The binder covered a surface made mostly of loops, with a few strand positions and the edge of a helix, on an Immunity protein 52 domain-containing protein. Nothing here was measured experimentally; structures and binding outcomes alike were computed.

Target sequence: MAFYFVEPEVAGGLGKHTVLDSSVYPPNVTQLHYRIINWLGDALLESFPALIITREAADALQAMGASGMAYRTVEITVSDSFQEIYPDKALPEFLWLCVPGVAGKDDLGIADDSRLVVSERALKRLKAFGLNHAIIEPYPGST

Starting minibinder, 64 residues: MKIYYTAEEYEKILNADFDPPFRSIIYAHEIDKNGNYFIDVEEYAIQQEDLDRFLDFAKEVLKQ

Predicted complex (target, then binder):
């Protein structure tokens, strides 16, 4: 089965309520706040080292029996400029996507260089919910 | 505190070969009404060491 590096849309940053431990690499995040400044509509977003996903896309991955993910809550805020530019843009519910899976084996995993690795079947499913602004490249470490 | 770059400066930084942690700082920049890019660092969980390394990196990129 083919696997891909996926670098999702960065729609914001780790907001000030995020709790993380930078004494380890990648930093260990224990509470996630994602501050949105510009969202182009993708279902899967990143701000290193964290990923967030829409509930709809998360439910679809679970329904297909995808492996290598766990979900936690995330606090979402928007910047003043986002609210000003896009006053009518509704945000979906997001979850914090945690990826304990093995890259090139589970449907979701983290590569040695900290990039997300996604199976072809999970990637196809995610694209149905919007993955138009991600950088996607073949993962050569798959076997 | 807000850190500003002109659009030309920001494009140079964005197109440079940067470490993954810098990606989250770079992409948290917003555009103001004059077309300049800024980050309000107090709104983010940015470690001072990471911010200092980013500022050094940006300075080196903009020297060229």
């Amino acid at each position: 089965m083919a696997f891909y590096f996926v670098e999702p849309e960065v729609a914001g940053g780790l907001g000030k309520h995020t709790v993380l431990d930078s004494s380890v690499y990648p930093p260990n995040v224990t509470q996630l706040h994602y501050r949105i400044i510009n969202w182009l509509g993708d279902a899967l977003l990143e701000s290193f080292p964290a990923l967030i996903i829409t509930r709809e896309a998360a439910d679809a991955l679970q329904a297909m029996g995808a492996s290598g993910m766990a979900y936690r809550t995330v606090e979402i805020t928007v910047s003043d400029s986002f609210q000003e530019i896009y006053p009518d843009k509704a945000l979906p519910e997001f979850l914090w996507l945690c990826v304990p899976g093995v890259a090139g084996k589970d449907d979701l995993g983290i590569a040695d260089d900290s990039r997300l690795v996604v199976s072809e079947r999970a990637l196809k499913r995610l694209k149905a919910f919007g993955l138009n602004h991600a950088i996607i490249e073949p993962y050569p470490g798959s076997t | 505190m807000k850190i500003y770059y002109t659009a030309e400066e920001y494009e140079k930084i964005l197109n440079a070969d940067f470490d993954p942690p810098f990606r989250s700082i770079i992409y948290a920049h917003e555009i103001d009404k004059n077309g300049n890019y800024f980050i309000d660092v107090e709104e983010y969980a940015i470690q001072q060491e990471d911010l200092d390394r980013f500022l050094d990196f940006a300075k080196e990129v903009l020297k060229q």

In the binder's second helix, Pro21 and Tyr27 rested against target Phe48 and Val10, respectively, while Arg23 paired with target Glu46 and hydrogen bonded to the backbone of target Pro8. Glu30, in the binder's second strand, formed a salt bridge with target Arg35, lay against target Ile37 and hydrogen bonded to target Ser79 and Ser81.

In a binder loop, Glu43 formed salt bridges with target Lys16 and Arg35, and Tyr44 covered target Gly13, Leu14 and Arg35, hydrogen bonding to the last. The backbones of Glu43 and Ala45 bonded to those of target Lys16 and Leu14, respectively. Ala45 also met target Thr18, and Gln47 met target Leu20. Below, residues belong to the binder unless marked as the target's.

Trial 1 combined Phe18 to Tyr, His29 to Phe, Glu42 to Asp and Glu60 to Asp. Owing to these mutations, the complex was predicted to weaken greatly relative to the start. Loop residues His29 and Glu42 had only grazed target Ile37 and Lys16, and the other two had made no lasting contact. The variant could not be placed reliably, leaving the loss unexplained.

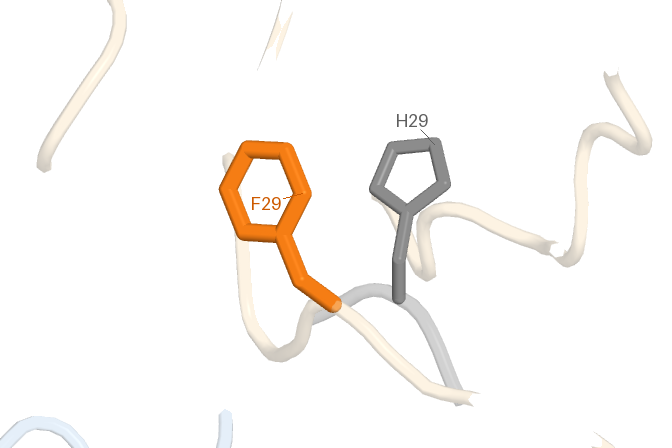
His29 to Phe, overlaid on the earlier pose with no target residue near enough to draw; close-ups show old side chains in gray, new ones in orange and target residues in blue. The close-ups each come from a single predicted structure, whose polar contacts are dashed; the description keeps to bonds found in a majority of the models.

Trial 2 set Tyr27 to Phe and Ala45 to His against the running best, and the predicted advantage went to the running best. Phe27 still met target Val10, while His45 kept alanine's contacts and also reached target Leu20. These contacts did not account for the decline.

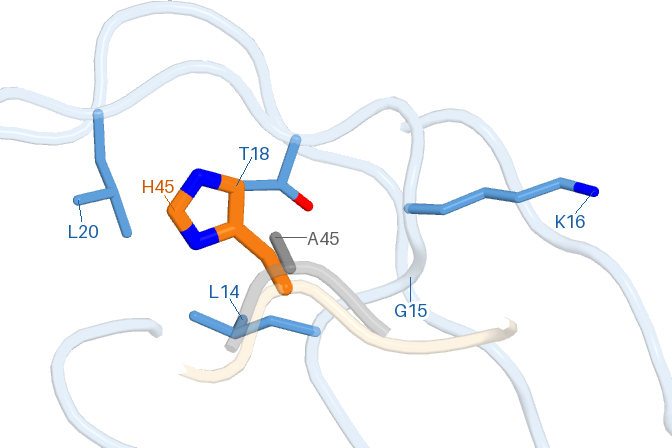
Ala45 to His, with target Leu14, Thr18 and Leu20.

In trial 3, the predicted affinity of the Phe18 to Gln and Tyr27 to Gln variant came out ahead, making it the running best. Loop position 18 still made no lasting contact. Gln27 stayed against target Val10 and added a hydrogen bond to the backbone of target Phe48, a residue Arg23 now also leaned on. A flexible amide reaching the backbone plausibly helped, though neither mutation was tested alone.

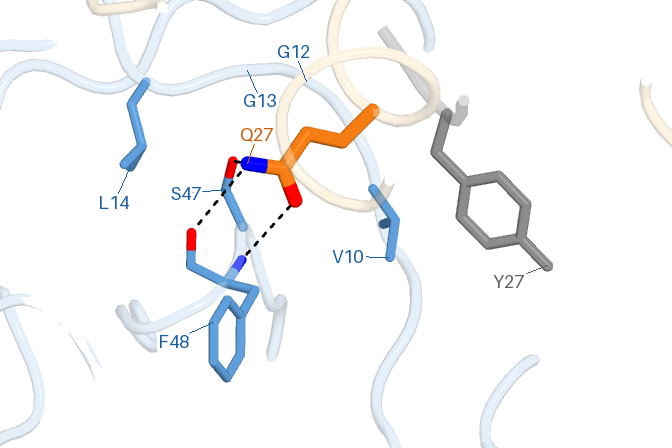
Tyr27 to Gln, with target Val10, Ser47 and Phe48.

In trial 4, Ala28 to Ser with His29 to Phe was predicted to weaken binding sharply. Both original residues, where the second helix ended, had brushed target Ile37, and Ala28 also target Gly13. No dependable binding arrangement emerged. Sharing Phe29 with trial 1 cast suspicion on that ring without proving it responsible.

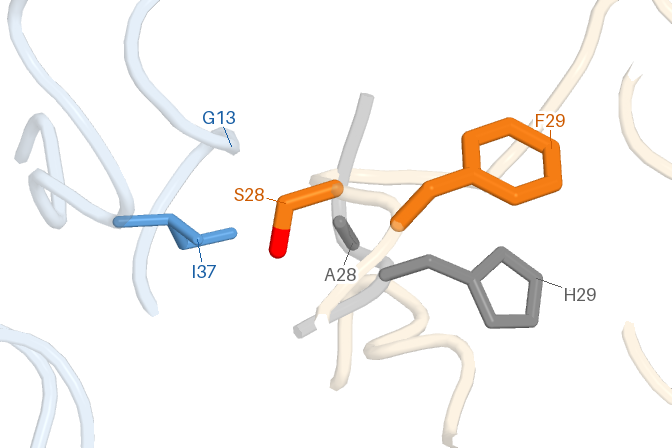
His29 to Phe and Ala28 to Ser, overlaid on the earlier pose with target Gly13 and Ile37.

Computationally, the trial 5 binder carrying Glu30 to Leu and Ala45 to Trp bound very unfavorably compared with the running best. Its position on the target was uncertain. Leucine could not supply glutamate's salt bridge or hydrogen bonds, and tryptophan may have crowded the backbone pairing at target Leu14.

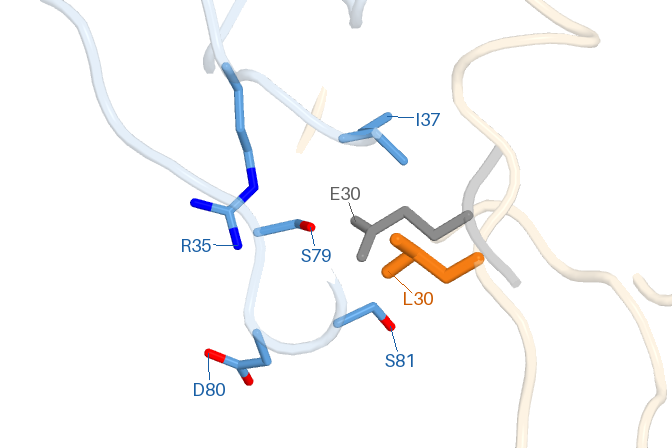
Glu30 to Leu, with target Arg35, Ile37, Ser79 and Ser81.

Trial 6 introduced Arg23 to Leu, Ile31 to Arg, Glu43 to Asp and Tyr44 to Gln: strongly unfavorable for predicted binding. Asp43 preserved glutamate's contacts, and strand position 31 still only skimmed target Ser81. Leu23 lost the salt bridge to target Glu46, while Gln44 lost target Gly13 and the hydrogen bond to target Arg35, making these the likelier causes.

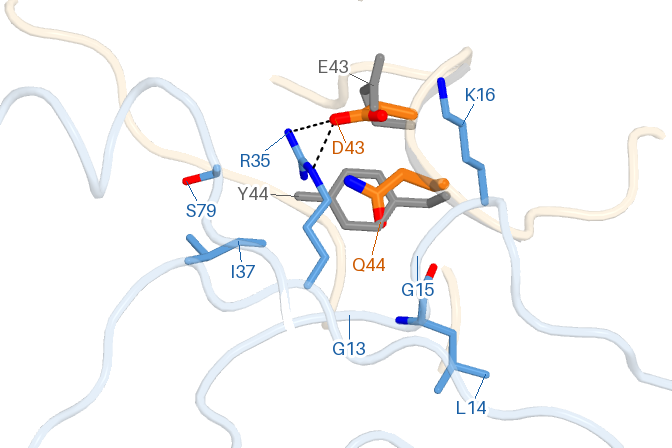
Glu43 to Asp and Tyr44 to Gln, with target Gly13, Lys16 and Arg35.

Owing to Lys33 to Arg and Tyr44 to Met in trial 7, the modelled complex weakened. Loop position 33 gave up a faint contact with target Glu84. Met44 still covered target Gly13 and Arg35, but that arginine lost both the tyrosine's hydrogen bond and its salt bridge with Glu43. Nonpolar bulk apparently replaced only part of tyrosine's role.

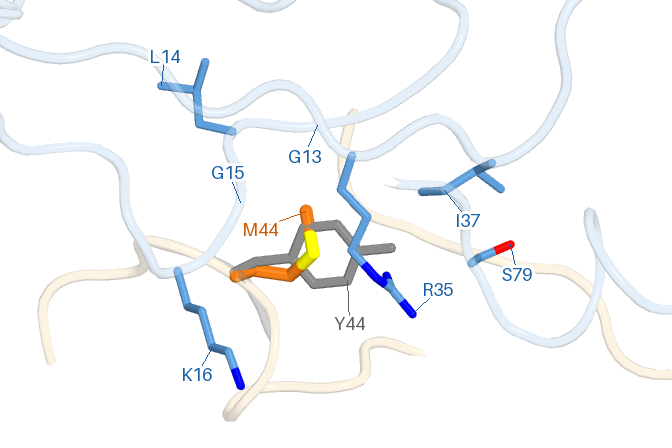
Tyr44 to Met, with target Gly13 and Arg35.

Trial 8 compared Lys33 to Gly, Glu42 to Asp, Glu43 to Asp and Ala45 to Pro with the running best, which kept the predicted advantage. Pro45 lay along the target loop but, lacking a backbone NH, lost the hydrogen bond to target Leu14. Asp43 lost the salt bridge to target Lys16, and Tyr44 let go of target Gly13 and Arg35. A new hydrogen bond from Asp50 to target Ser22 evidently did not compensate.

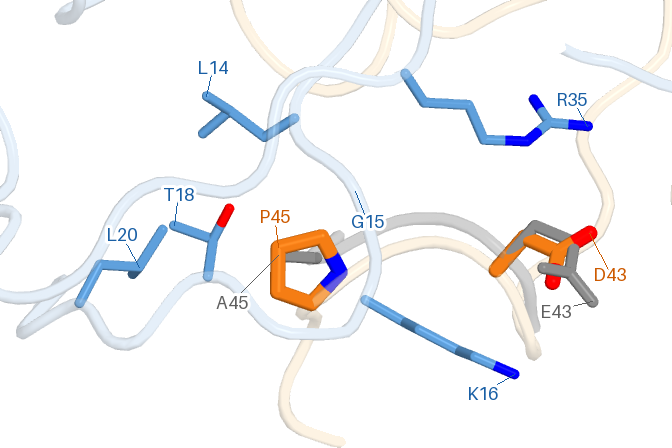
Ala45 to Pro and Glu43 to Asp, with target Leu14, Lys16, Thr18 and Arg35.

In trial 9, the variant with Arg23 to Leu, Gln27 to Leu, Glu30 to Ser and Tyr44 to Trp came out far behind in predicted affinity. Every replaced side chain had made a salt bridge or hydrogen bond to the target. Their joint removal probably mattered, but there was no trustworthy structure to inspect.

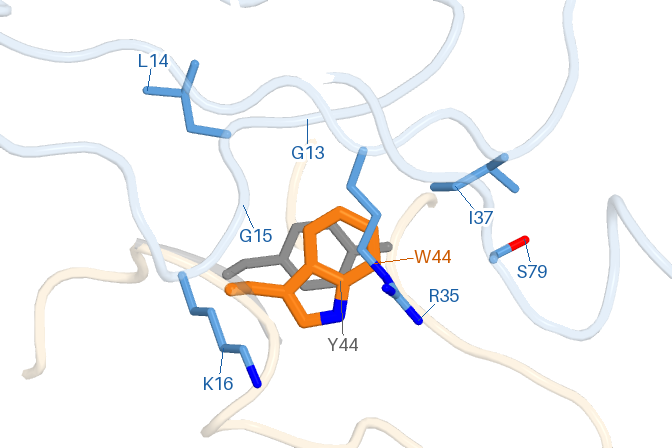
Tyr44 to Trp, with target Gly13, Arg35 and Ile37.

In trial 10, Glu30 to Arg with Tyr44 to Phe was predicted to weaken binding greatly. Arg30 kept target Ile37 and Ser81 but lost the bonds to target Arg35 and Ser79. Phe44 added contact with target Ile37 but had no hydroxyl for target Arg35. Taking polar partners from that arginine while bringing positive charge nearby was a likely cause.

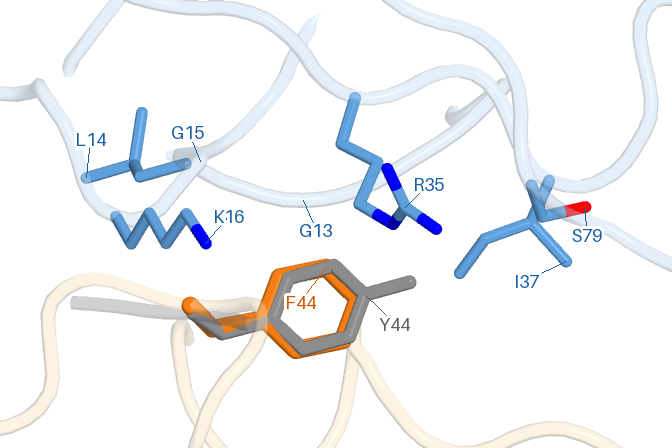
Tyr44 to Phe, with target Gly13, Arg35 and Ile37.

Computationally, the trial 11 binder carrying Gln27 to Tyr, Glu30 to Leu, Ile31 to Ser and Ala45 to Ser bound far less favorably than the running best. As in trial 5, which also carried Leu30, its placement was unresolved. The missing carboxylate was a reasonable suspect, though not an isolated one.

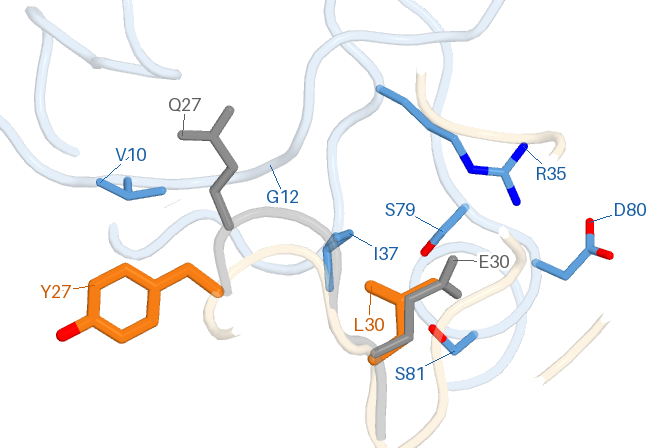
Gln27 to Tyr and Glu30 to Leu, overlaid on the earlier pose with target Val10, Arg35, Ser79 and Ser81.

Trial 12 brought Arg23 to Leu, His29 to Lys, Glu30 to Thr and Tyr44 to Ile: highly unfavorable in the prediction. The binder shifted, Thr30 kept only target Ile37, and Ile44 scarcely reached the target loop. Target Arg35 lost its polar bonds to positions 30, 43 and 44, and target Glu46 its salt bridge, suggesting a broad breakdown of the polar network.

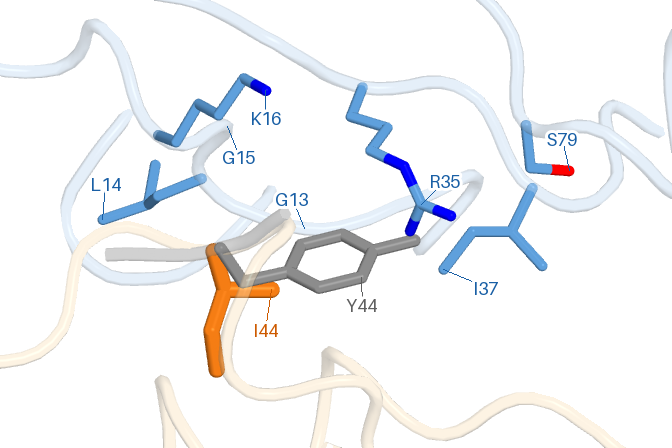
Tyr44 to Ile, with target Leu14, Gly15, Lys16 and Arg35.

Owing to Glu43 to Ile and Tyr44 to Gln in trial 13, the complex was expected to weaken severely. The new contacts could not be established. Removing an acid and an aromatic ring together presumably loosened the loop's hold around target Lys16 and Arg35.

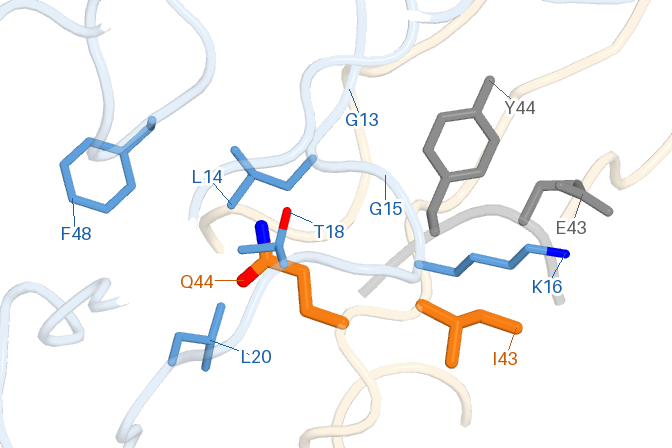
Tyr44 to Gln and Glu43 to Ile, overlaid on the earlier pose with target Gly13, Leu14 and Lys16.

Trial 14 weighed Arg23 to Leu and Glu30 to His against the running best, which held a large predicted advantage. Leu23 still touched target Phe48, and His30 target Ile37, but their salt bridges and the hydrogen bonds to the target serines were gone. Packing alone seemed insufficient.

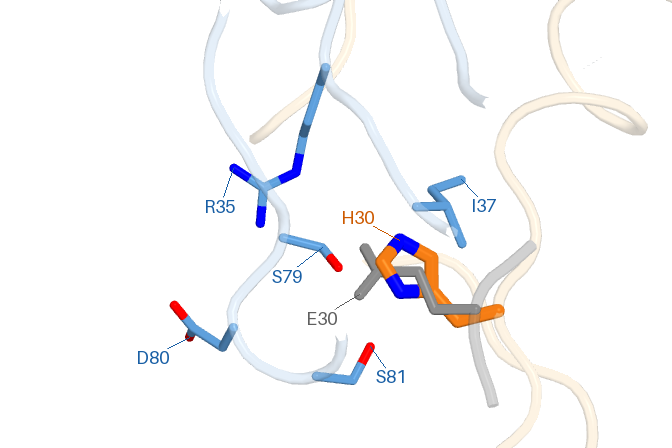
Glu30 to His, with target Arg35, Ile37, Ser79 and Ser81.

In trial 15, the computed affinity of the Arg23 to Leu, Glu30 to Asp, Ala45 to Asp and Gln47 to Lys variant came out far behind. Asp45 kept alanine's contacts, and Lys47 hydrogen bonded to target Ser22, but Leu23 lost target Glu46 and most of its contact with target Phe48. Asp30 held both target serines yet, being a carbon shorter, missed target Arg35. This suggested that reach mattered alongside charge.

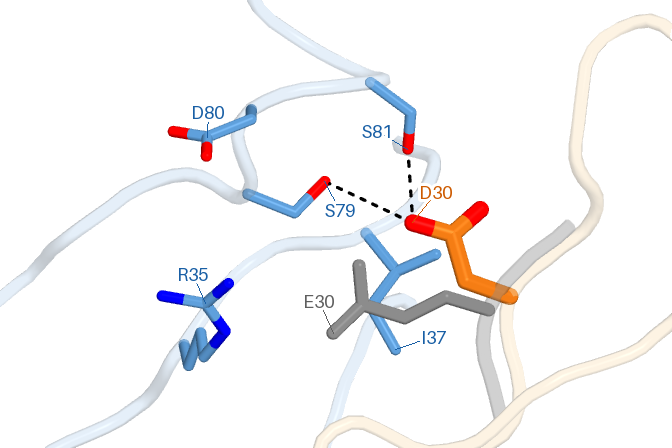
Glu30 to Asp, with target Arg35, Ser79 and Ser81.

In trial 16, Arg23 to Val, Ala28 to Val, Glu43 to Leu and Ala45 to Ile were together predicted to weaken binding greatly. The modelling did not settle on a credible complex. Lost salt bridges and branched side chains crowding former alanine sites were both possible reasons.

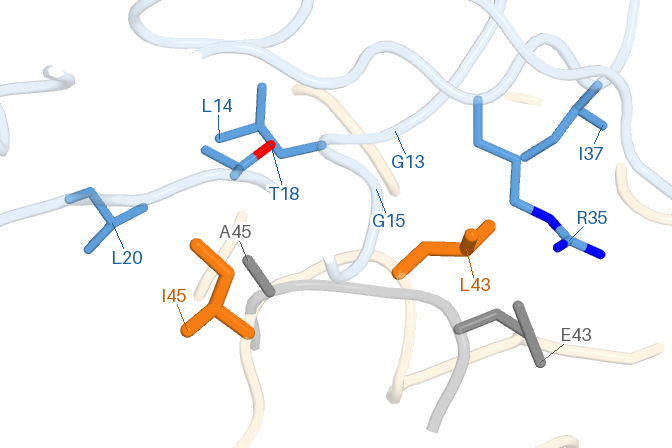
Ala45 to Ile and Glu43 to Leu, overlaid on the earlier pose with target Leu14, Thr18 and Arg35.

Computationally, the trial 17 binder carrying Gln27 to Glu and Lys33 to His bound unfavorably compared with the running best. His33 lost only the glancing contact with target Glu84. Glu27 retained glutamine's contacts but put a negative charge near target Glu46, so repulsion was the likelier explanation.

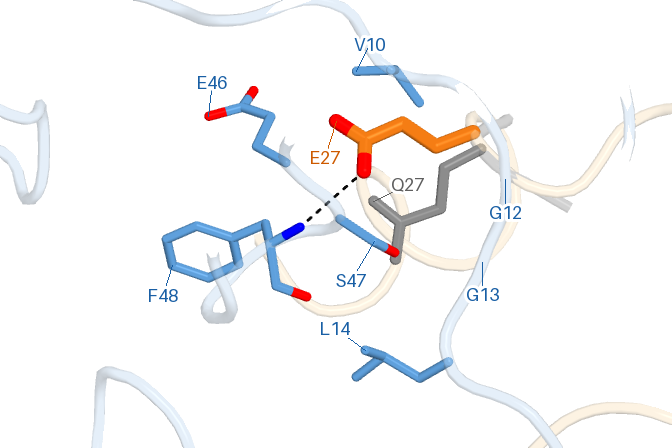
Gln27 to Glu, with target Val10, Glu46 and Phe48.

Trial 18 joined Pro21 to Ile, Glu42 to Asp, Glu43 to Leu and Gln47 to Met: favorable for predicted binding, and the variant became the running best. Pro21 had made no lasting contact in the trial 3 design, whereas Ile21 nestled against target Tyr25 and Phe48, with Pro20 also meeting the latter. Asp42 and Met47 hardly touched the target. Leu43 kept its backbone bond and packing but lost its salt bridges, Arg23 lost target Glu46 and Phe48, and Gln27 lost its hydrogen bond. The new hydrophobic contact may have outweighed those losses.

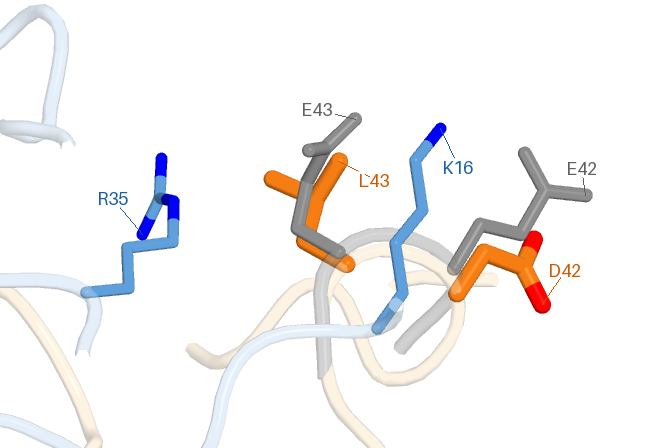
Glu43 to Leu and Glu42 to Asp, with target Lys16 and Arg35.

Owing to Asp42 to Glu and Leu43 to Glu in trial 19, the modelled complex strengthened, and both mutations were kept. Position 42 only grazed target Lys16 either way, while Glu43 regained its salt bridges to target Lys16 and Arg35. These probably explained the gain, and trial 18 appeared to have improved despite its mutations at this pair of positions.

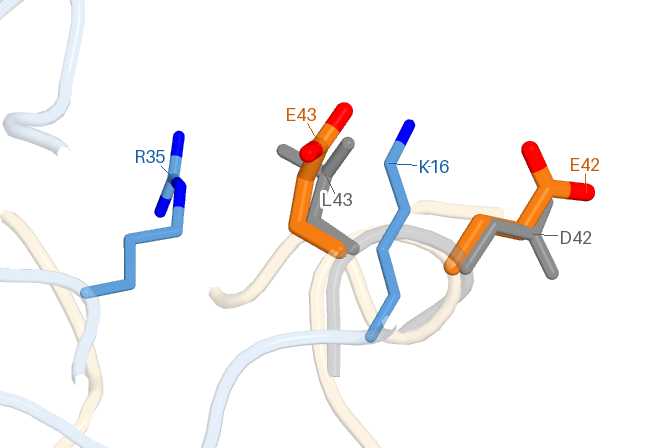
Leu43 to Glu and Asp42 to Glu, with target Lys16 and Arg35.

The trial 19 variant was the overall best, with a confidently modelled interface and predicted binding far better than the start. It carried Phe18 to Gln, Pro21 to Ile, Tyr27 to Gln and Gln47 to Met.

Final sequence: MKIYYTAEEYEKILNADQDPIFRSIIQAHEIDKNGNYFIDVEEYAIMQEDLDRFLDFAKEVLKQ

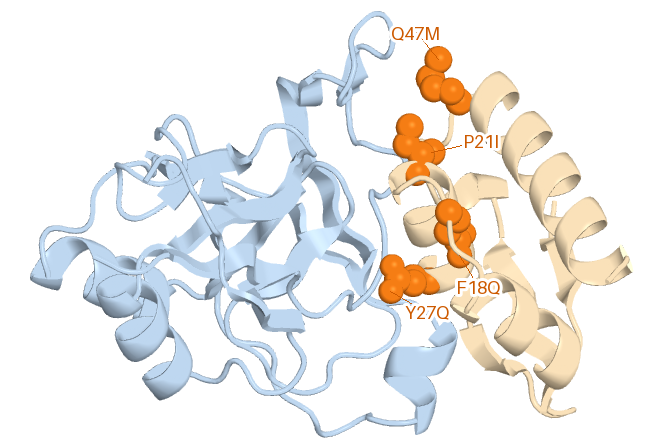
The whole final complex, with the target in pale blue, the binder in pale orange and side chains differing from the start as orange spheres.

The predictions favored a binder that surrounded target Arg35 with polar partners: a glutamate at 30 long enough to reach it as well as target Ser79 and Ser81, a glutamate at 43 that also paired with target Lys16, and a tyrosine at 44 offering both ring and hydroxyl. They favored a small alanine at 45, with the loop backbone bonded to target Leu14 and Lys16. On the helix, they favored a hydrophobic isoleucine at 21 against target Tyr25 and Phe48, supported by Pro20, and a neutral glutamine at 27 over target Val10. They disfavored variants that replaced Glu30 or Tyr44, or carried an acid at 27, phenylalanine at 29, or proline or a bulky residue at 45. Because mutations always came in groups, each preference for a single position remained an inference.